Sequence changes in a nanobody against a pyruvate:ferredoxin oxidoreductase core domain-containing protein

Our target is a pyruvate:ferredoxin oxidoreductase core domain-containing protein.

Here is the target sequence: MIIGSFTPPEYIQEVRYQTDQAMKAAREVIKRVTKDFASAFGRNYGGLVEEYRTDDAEVVLVTLGTVTSTARDVVDEMRDEGKKVGMVKLRYFRPYPFEEIRKVAEDVSAIGFYDRSISYGSGGPSYIEGRHALYGLEIPVMNFLAGLGGRDVRVPDIKLMFEKLLEAARVGKAKKDIVWIGTRGVEP

And here is the starting nanobody, which we number sequentially along the chain: EVQLVESGGGLVQPGGSLRLSCAASGRTDGAVRLGWYRQAPGKGRELVAGILVADGGAGYADSVKGRFTISRDNAKNTLYLQMNSLRPEDTAVYYCAFRIRIYTGDRRRLYDYWGQGTLVTVSS

In silico complex, binder last:
């Protein structure tokens, strides 16, 4: 009969442990439900991520939110230009799809993470999680910061993200790991 | 199996030029990136120049831009590195590398194939 959730200080660690365990279990539930739905209805909506044109991609952009549909259009446009770009949509940020992201990255020459927010000095949250997932891989890993404060992210912005990834893939190194797109007075 | 054989290294004076060649044989039909790397004594291996096969775009490390040119002869299956205005800091073993996508059932995997290296010494 406690209104709200009050955790005494001496139990906080156990509550955090239980939350972490629930998150690990959620990964498996999401995978199983997705598989069961595909079997029952003949349509697979994907598990933790949705991949678009990644099977032969040389570079991949990881996105979430409304930018995803614009990013698909850019992938199609750049593929028509002969550039083998692909993308991954995060369906969930929690649980973070560590295994799925790593599998894609193992088969590309550069990977980037789009973020609309930042941990000052460290890049955005998807980039931070992504670098953890990609530990030990020897490819460029980039972060693209755009759309903070609700600012629009448009086709040219996303195309620039892919161009930066292609540049990094050619030389195996990014000029900047964290790139601000559309910030007044800042060169991308 | 893919085999890469570099040639064209040697001793040259500062300001001179060399042209490295990398002859490739075997299954190269899935190549996605062709590159030249170098390793100076006591240092790590660094990419010097690379070509993405799909669009033909070339890229260069900042230390060699304007002096080195990567090129490819598809008919001879050979990758070249033209090195001009050589400096003592360009002294290194130069390696050719092909990154090749090979279909292994359910996935297309990337594999890196390396040559044995060719020594370039720039000394007065």
């Amino acid at each position: 009969m406690i209104i709200g959730s009050f955790t005494p200080p001496e139990y906080i660690q156990e509550v955090r442990y239980q939350t972490d365990q629930a998150m690990k279990a959620a990964r498996e539930v999401i995978k199983r439900v997705t598989k069961d739905f595909a079997s029952a209805f003949g349509r697979n909506y994907g598990g933790l991520v949705e991949e678009y044109r990644t099977d032969d991609a040389e570079v991949v952009l990881v996105t979430l939110g409304t930018v995803t549909s614009t990013a698909r259009d850019v992938v199609d446009e750049m593929r028509d230009e002969g550039k083998k770009v692909g993308m991954v949509k995060l369906r969930y940020f929690r649980p973070y799809p560590f295994e799925e992201i790593r599998k894609v990255a193992e088969d590309v020459s550069a990977i980037g993470f789009y973020d609309r927010s930042i941990s000052y000095g460290s890049g955005g949250p998807s980039y931070i999680e992504g670098r953890h997932a990609l530990y030990g891989l020897e490819i460029p890993v980039m972060n693209f910061l755009a759309g903070l404060g609700g600012r629009d992210v448009r086709v040219p912005d996303i195309k620039l993200m892919f161009e930066k990834l292609l540049e990094a893939a050619r030389v195996g190194k990014a000029k900047k790991d964290i790139v601000w797109i559309g910030t007044r007075g800042v060169e991308p | 199996e893919v085999q890469l054989v570099e040639s064209g290294g040697g001793l040259v004076q500062p300001g001179g030029s060399l042209r490295l060649s990398c002859a490739a044989s075997g299954r190269t039909d899935g190549a996605v990136r062709l590159g030249w790397y170098r390793q100076a004594p006591g240092k790590g291996r660094e990419l010097v120049a690379g070509i993405l096969v799909a669009d033909g775009g070339a890229g260069y490390a900042d230390s060699v831009k304007g002096r080195f040119t990567i090129s490819r002869d598809n008919a001879k299956n050979t990758l070249y590195l033209q090195m001009n205005s050589l400096r003592p800091e360009d002294t290194a073993v130069y390696y050719c590398a092909f990154r090749i996508r090979i279909y292994t059932g359910d996935r297309r995997r990337l594999y890196d194939y390396w040559g044995q290296g060719t020594l370039v010494t720039v000394s007065s």

All the structures, and the effect of every sequence change, are computed predictions rather than measurements.

For this binder, R101M with L110K is predicted to hinder binding severely. Both sit in CDR3, where R101 rests against target D56 and hydrogen-bonds to the backbone of target A57 and D107, while L110 lies against target D107 and V108. The mutant cannot be placed reliably on the target. Methionine cannot donate arginine's hydrogen bonds, and lysine brings charge to a partly nonpolar contact, so either could be responsible. The starting sequence remains our working design.

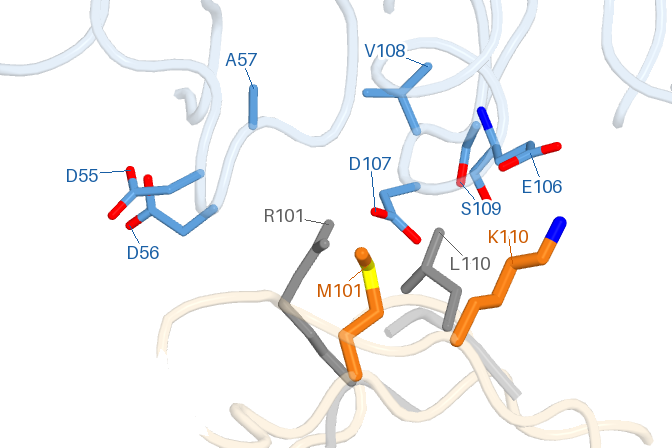
R101M and L110K are overlaid on the earlier pose near target D56, A57, D107 and V108, with old side chains gray, new ones orange and target residues blue. These views use one predicted model apiece and draw its polar contacts as dashes; only those that persist from model to model count as bonds in the text.

With R99L, T104V, R108S and D112Y in CDR3, predicted binding is weaker than for the working design. Leucine loses R99's hydrogen bond to target S109, while binder positions 104 and 112 make no lasting contact before or after. S108 gains a hydrogen bond to target D107, and binder D62 and R107 form salt bridges with target K175 and E106, respectively. Losing R99 may outweigh those gains.

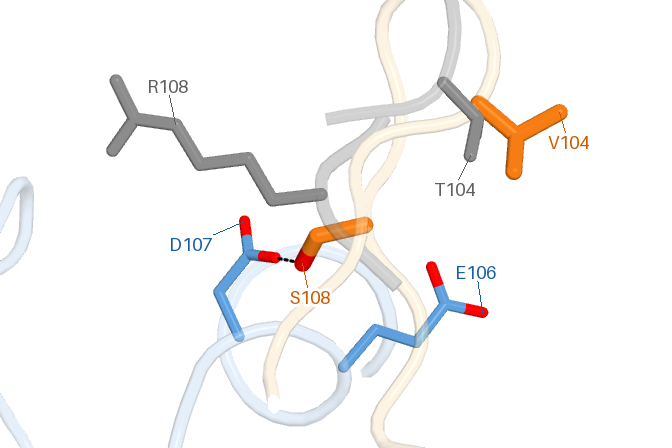
R108S and T104V appear with target E106 and D107, the old binder overlaid on the new pose.

The mutant carrying R33A and R109P is expected to bind far less strongly. R33, in CDR1, hydrogen-bonds to the backbone of target A169 and leans on target R170, whereas R109, in CDR3, only grazes target E106 and D107. No dependable pose remains. Alanine removes the hydrogen-bonding group and proline restricts the loop's backbone, and we cannot separate their effects.

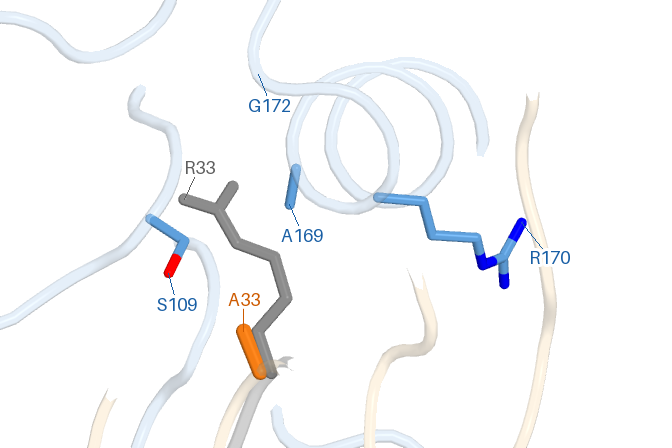
R33A is overlaid on the earlier pose near target A169 and R170.

Together, G50I and L110V are predicted to hinder binding greatly. G50, in CDR2, just brushes target R170, and L110 sits against target D107 and V108. The mutant's placement is uncertain. Isoleucine may need room that glycine does not, and valine has less reach than leucine.

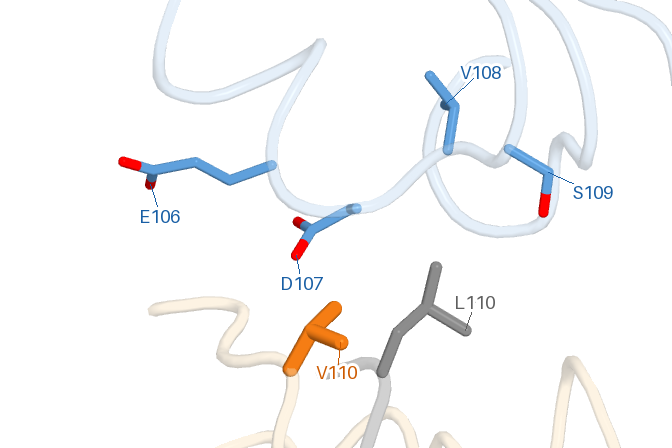
L110V is shown beside target E106, D107, V108 and S109.

With V53T, Y103P, R108S and L110V in place, modelled binding is stronger than for the working design, and we carry all four forward. V110 gives up contact with target V108 but stays against target D107 and adds a backbone hydrogen bond to it. Binder R99 and R101 gain hydrogen bonds to the backbone of target V108 and D55, respectively, and binder R109 settles against target D107. T53 in CDR2 and P103 in CDR3 make no lasting contact, and S108 only skims the surface, so the benefit may come from how CDR3 sits. Since V110 is tolerated here, G50I becomes the likelier cause of the previous loss.

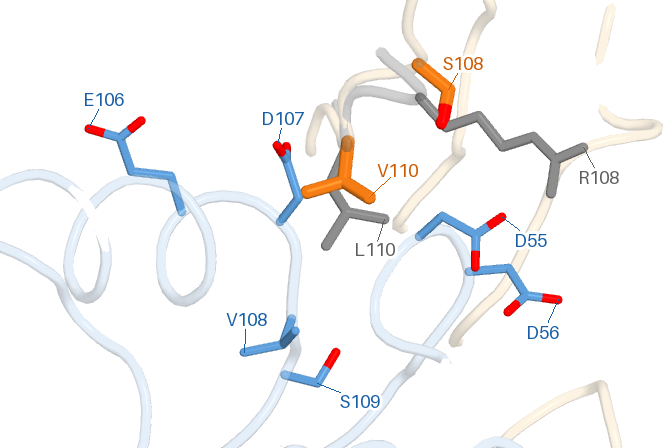
L110V and R108S are shown with target D55, D107 and V108.

The mutant with G59W, R99F, R101Y and R109K is expected to bind much less strongly. In the working design, R99 and R101 hydrogen-bond to the target's loops, R109 forms a salt bridge with target D107, and G59, in CDR2, grazes target R170 and V171. The mutant has no convincing pose. Aromatic rings are probably poor replacements for arginine on this acidic surface, though the other substitutions may contribute.

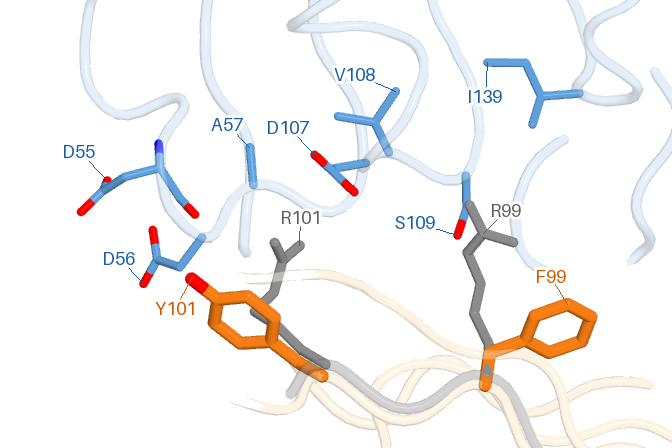
R101Y and R99F are overlaid on the earlier pose near target D55, D56, D107 and S109.

The combination of V32I, R33Q, D55N and R101Q is predicted to hinder binding severely. Binder V32, in CDR1, touches target E58. The binder's own D55, in CDR2, lies against target K83 and forms a salt bridge with target R170, while binder R33 and R101 hydrogen-bond to target backbone. Three charged residues become neutral amides, which may be why no reliable pose emerges, but we cannot single one out.

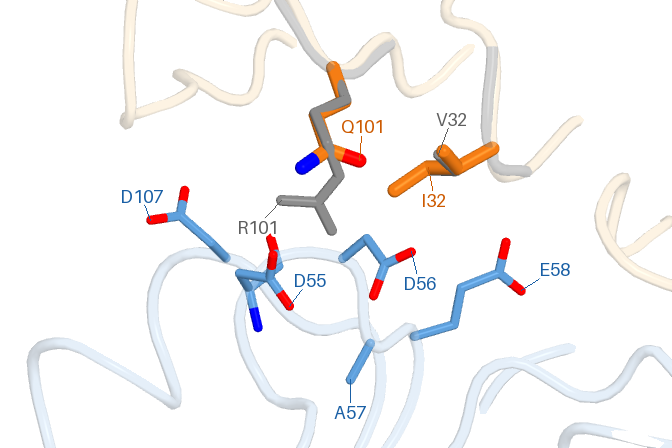
R101Q and V32I are overlaid on the earlier pose near target D56, A57, E58 and D107.

With G57A and T104V in place, predicted binding is stronger, and both join the working design. In CDR2, glycine 57 hardly reaches target R170, but alanine rests against it. Binder position 104 still has no lasting contact. Alanine's added methyl group is the natural explanation, although it is not tested alone.

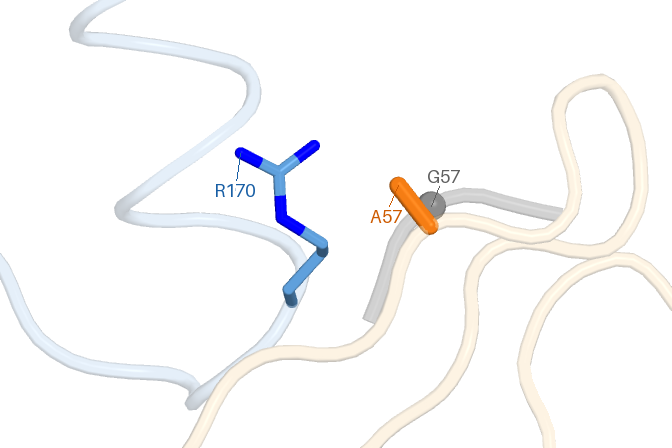
G57A is shown beside target R170.

The A54G, A57G, R99L and V110L mutant is expected to bind far less strongly. The pose shifts, and G54 trades contact with target K84 for a backbone hydrogen bond to target E58. G57 loosens its contact with target R170, L99 loses the hydrogen bonds to target V108 and S109, and L110 only brushes the surface. Binder R101 also lets go of target D55 and D56. New contacts, including a salt bridge from binder R107 to target E106, apparently do not compensate. R99L again accompanies a loss, so it is a leading suspect.

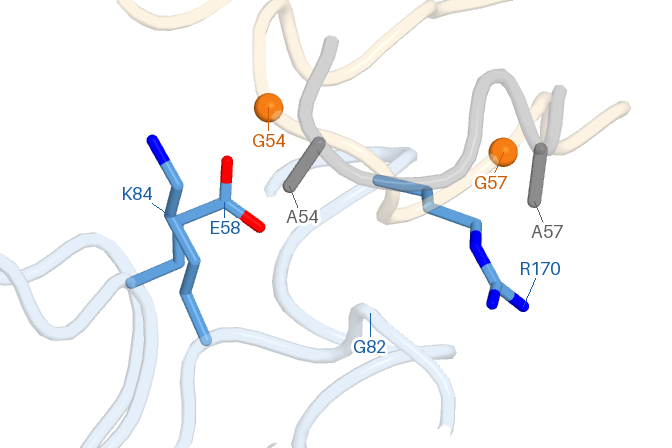
A54G and A57G are shown with target E58, G82, K84 and R170.

For this binder, L52V, G59T, R109G and V110N are predicted to hinder binding greatly. L52, in CDR2, lies against A169 and R170 on a target helix. R109 forms salt bridges with target E106 and D107, and V110 also holds that aspartate. With no trustworthy pose for the mutant, we can only infer that giving up this nonpolar contact and charge pairing is costly.

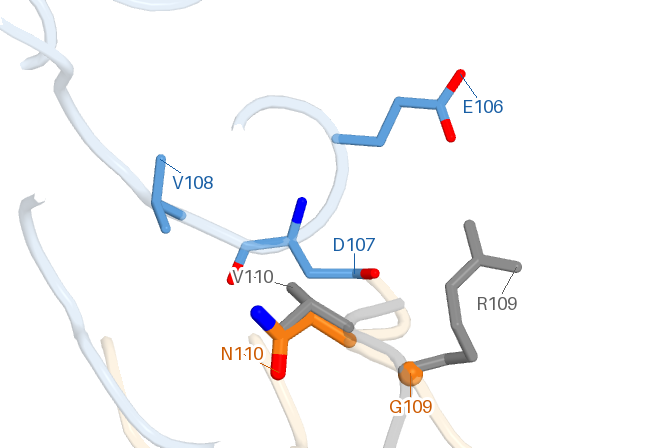
V110N and R109G are overlaid on the earlier pose near target E106, D107 and V108.

With D55M, G59R, R99K and R101Y in place, computed binding is far weaker than for the working design. Beforehand, binder D55 touches target K83, G59 skirts target R170, and both arginines hydrogen-bond to target backbone. Afterward, the binder's position is unresolved. Lysine keeps the charge but lacks arginine's broad hydrogen-bonding group. Still, R101Y or a positive charge near target R170 could equally explain the loss.

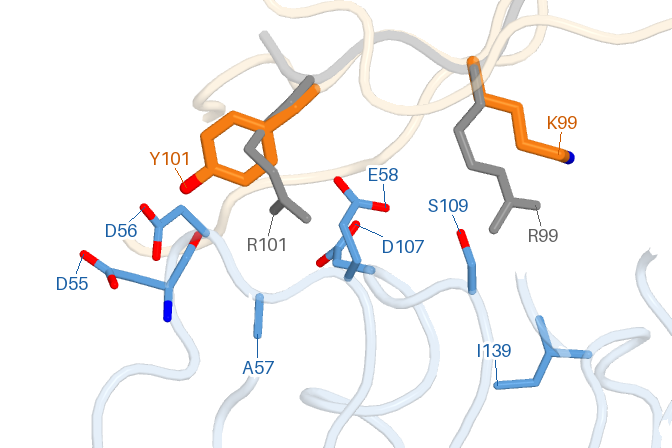
R101Y and R99K are overlaid on the earlier pose near target D55, D56, D107 and S109.

The G59K and V110Y mutant is expected to bind much less strongly. G59 lies close to target R170 and V171, and V110 fits against target D107. Both replacements are much larger, and the mutant finds no reliable pose. Crowding is plausible at either site, as is repulsion between the lysine and target R170.

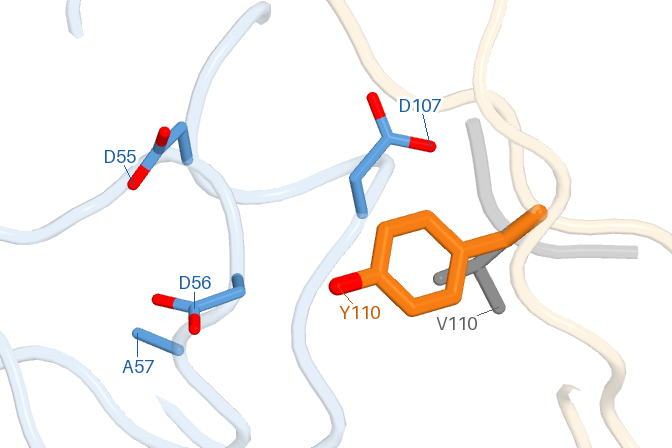
V110Y is overlaid on the earlier pose near target D55, D56, A57 and D107.

Together, V32S, A54G and V110L are predicted to help binding, and all three enter the working design. S32 keeps only a faint contact with target E58, but G54 leaves target K84 and makes a backbone hydrogen bond to E58. L110 keeps the backbone hydrogen bond to target D107 and also reaches target V108. Binder L52 gains contact with target E58 and L166, and binder D55 bonds backbone to backbone with target G82, although R101 loses its bond to target D55. Glycine may let CDR2 settle closer. A54G and V110L also appeared in the mutant whose pose shifted, which points to R99L or A57G as the trouble there.

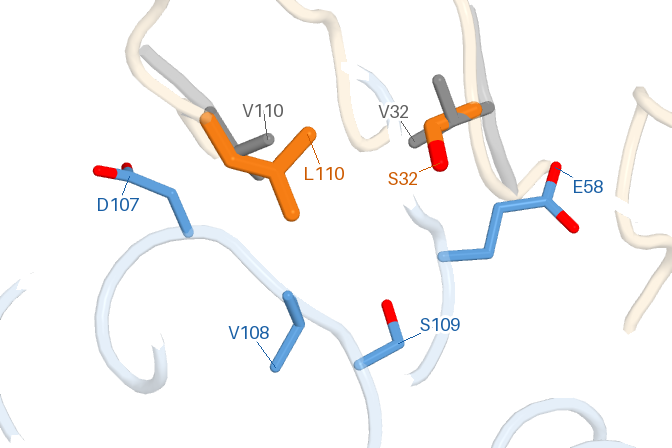
V110L and V32S are shown with target E58, D107, V108 and S109.

With G54I and R107E in place, modelled binding is far weaker than for the working design. Isoleucine presses against target G82, K83 and K84, but the backbone hydrogen bond to target E58 disappears. Binder D55 loses target G82 and K83, and R99 loses its bond to target V108. In CDR3, R107 only grazes target E51 and V104, and glutamate makes no lasting contact. Bulk at 54 may displace CDR2, and added negative charge may suit this acidic surface poorly.

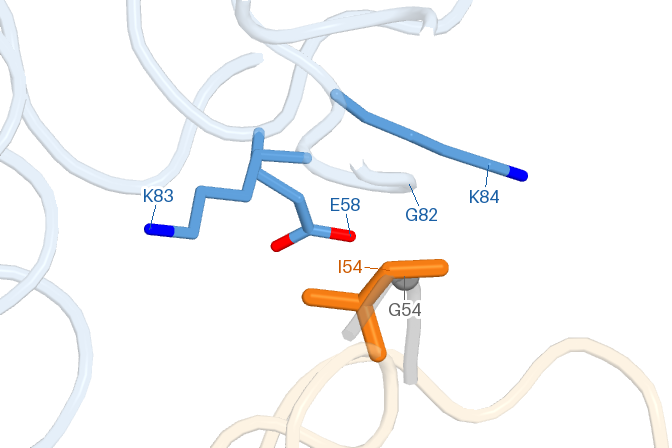
G54I is shown with target E58, G82, K83 and K84.

The R101G and S108F mutant is expected to bind far less strongly. Glycine gives up R101's contacts with target D56, A57 and D107. F108 leans on target D56, replacing serine's hydrogen bond to the backbone of target D55. Binder R99 and L110 also lose hydrogen bonds to target V108 and D107, respectively, suggesting that the CDR3 contacts support one another.

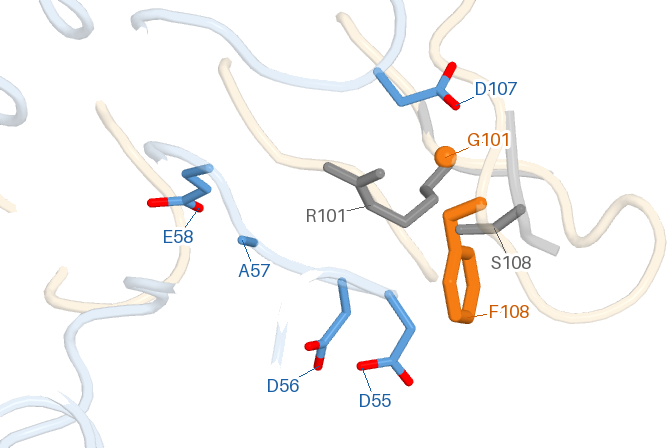
R101G and S108F are shown with target D55, D56, A57 and D107.

The best design overall carries V32S, V53T, A54G, G57A, Y103P, T104V and R108S, with leucine restored at 110. It has a confidently modelled interface and is predicted to bind far more strongly than the start.

Here is its sequence: EVQLVESGGGLVQPGGSLRLSCAASGRTDGASRLGWYRQAPGKGRELVAGILTGDGAAGYADSVKGRFTISRDNAKNTLYLQMNSLRPEDTAVYYCAFRIRIPVGDRSRLYDYWGQGTLVTVSS

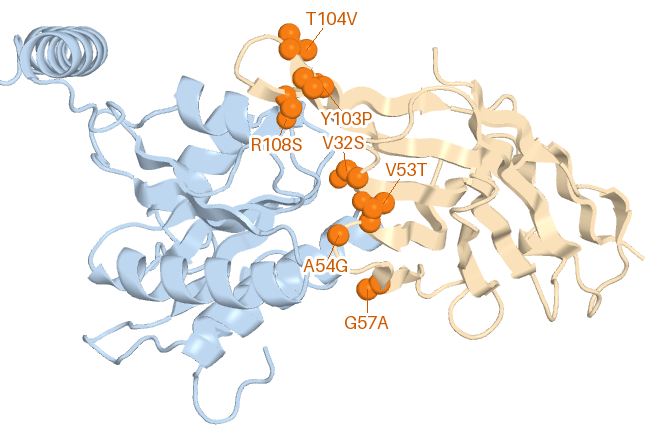
The final complex shows the target in pale blue and the binder in pale orange, with side chains that differ from the start as orange spheres.

So what does this target want from a binder? In CDR3, the predictions favor arginines facing its acidic loops: R99 bonding to target V108 and S109, R101 to the backbone of target A57 and D107, and R109 pairing with target D107. Beside them, they favor a small polar serine at 108 and a moderately sized nonpolar residue, leucine or valine, at 110.

In CDR2, they favor leucine at 52 and alanine at 57 against the target helix, glycine at 54 with the backbone of 53 and 54 bonding to target E58, and aspartate at 55 pairing with target R170. Binder R33 and framework L47 complete the interface at target A169 and V171.

The predictions disfavor replacing R33, R99 or R101, adding bulk at binder positions 50, 54 or 59, and putting a charged, polar or aromatic side chain at 110. Because every mutant combines substitutions, each of these single-position preferences remains an inference.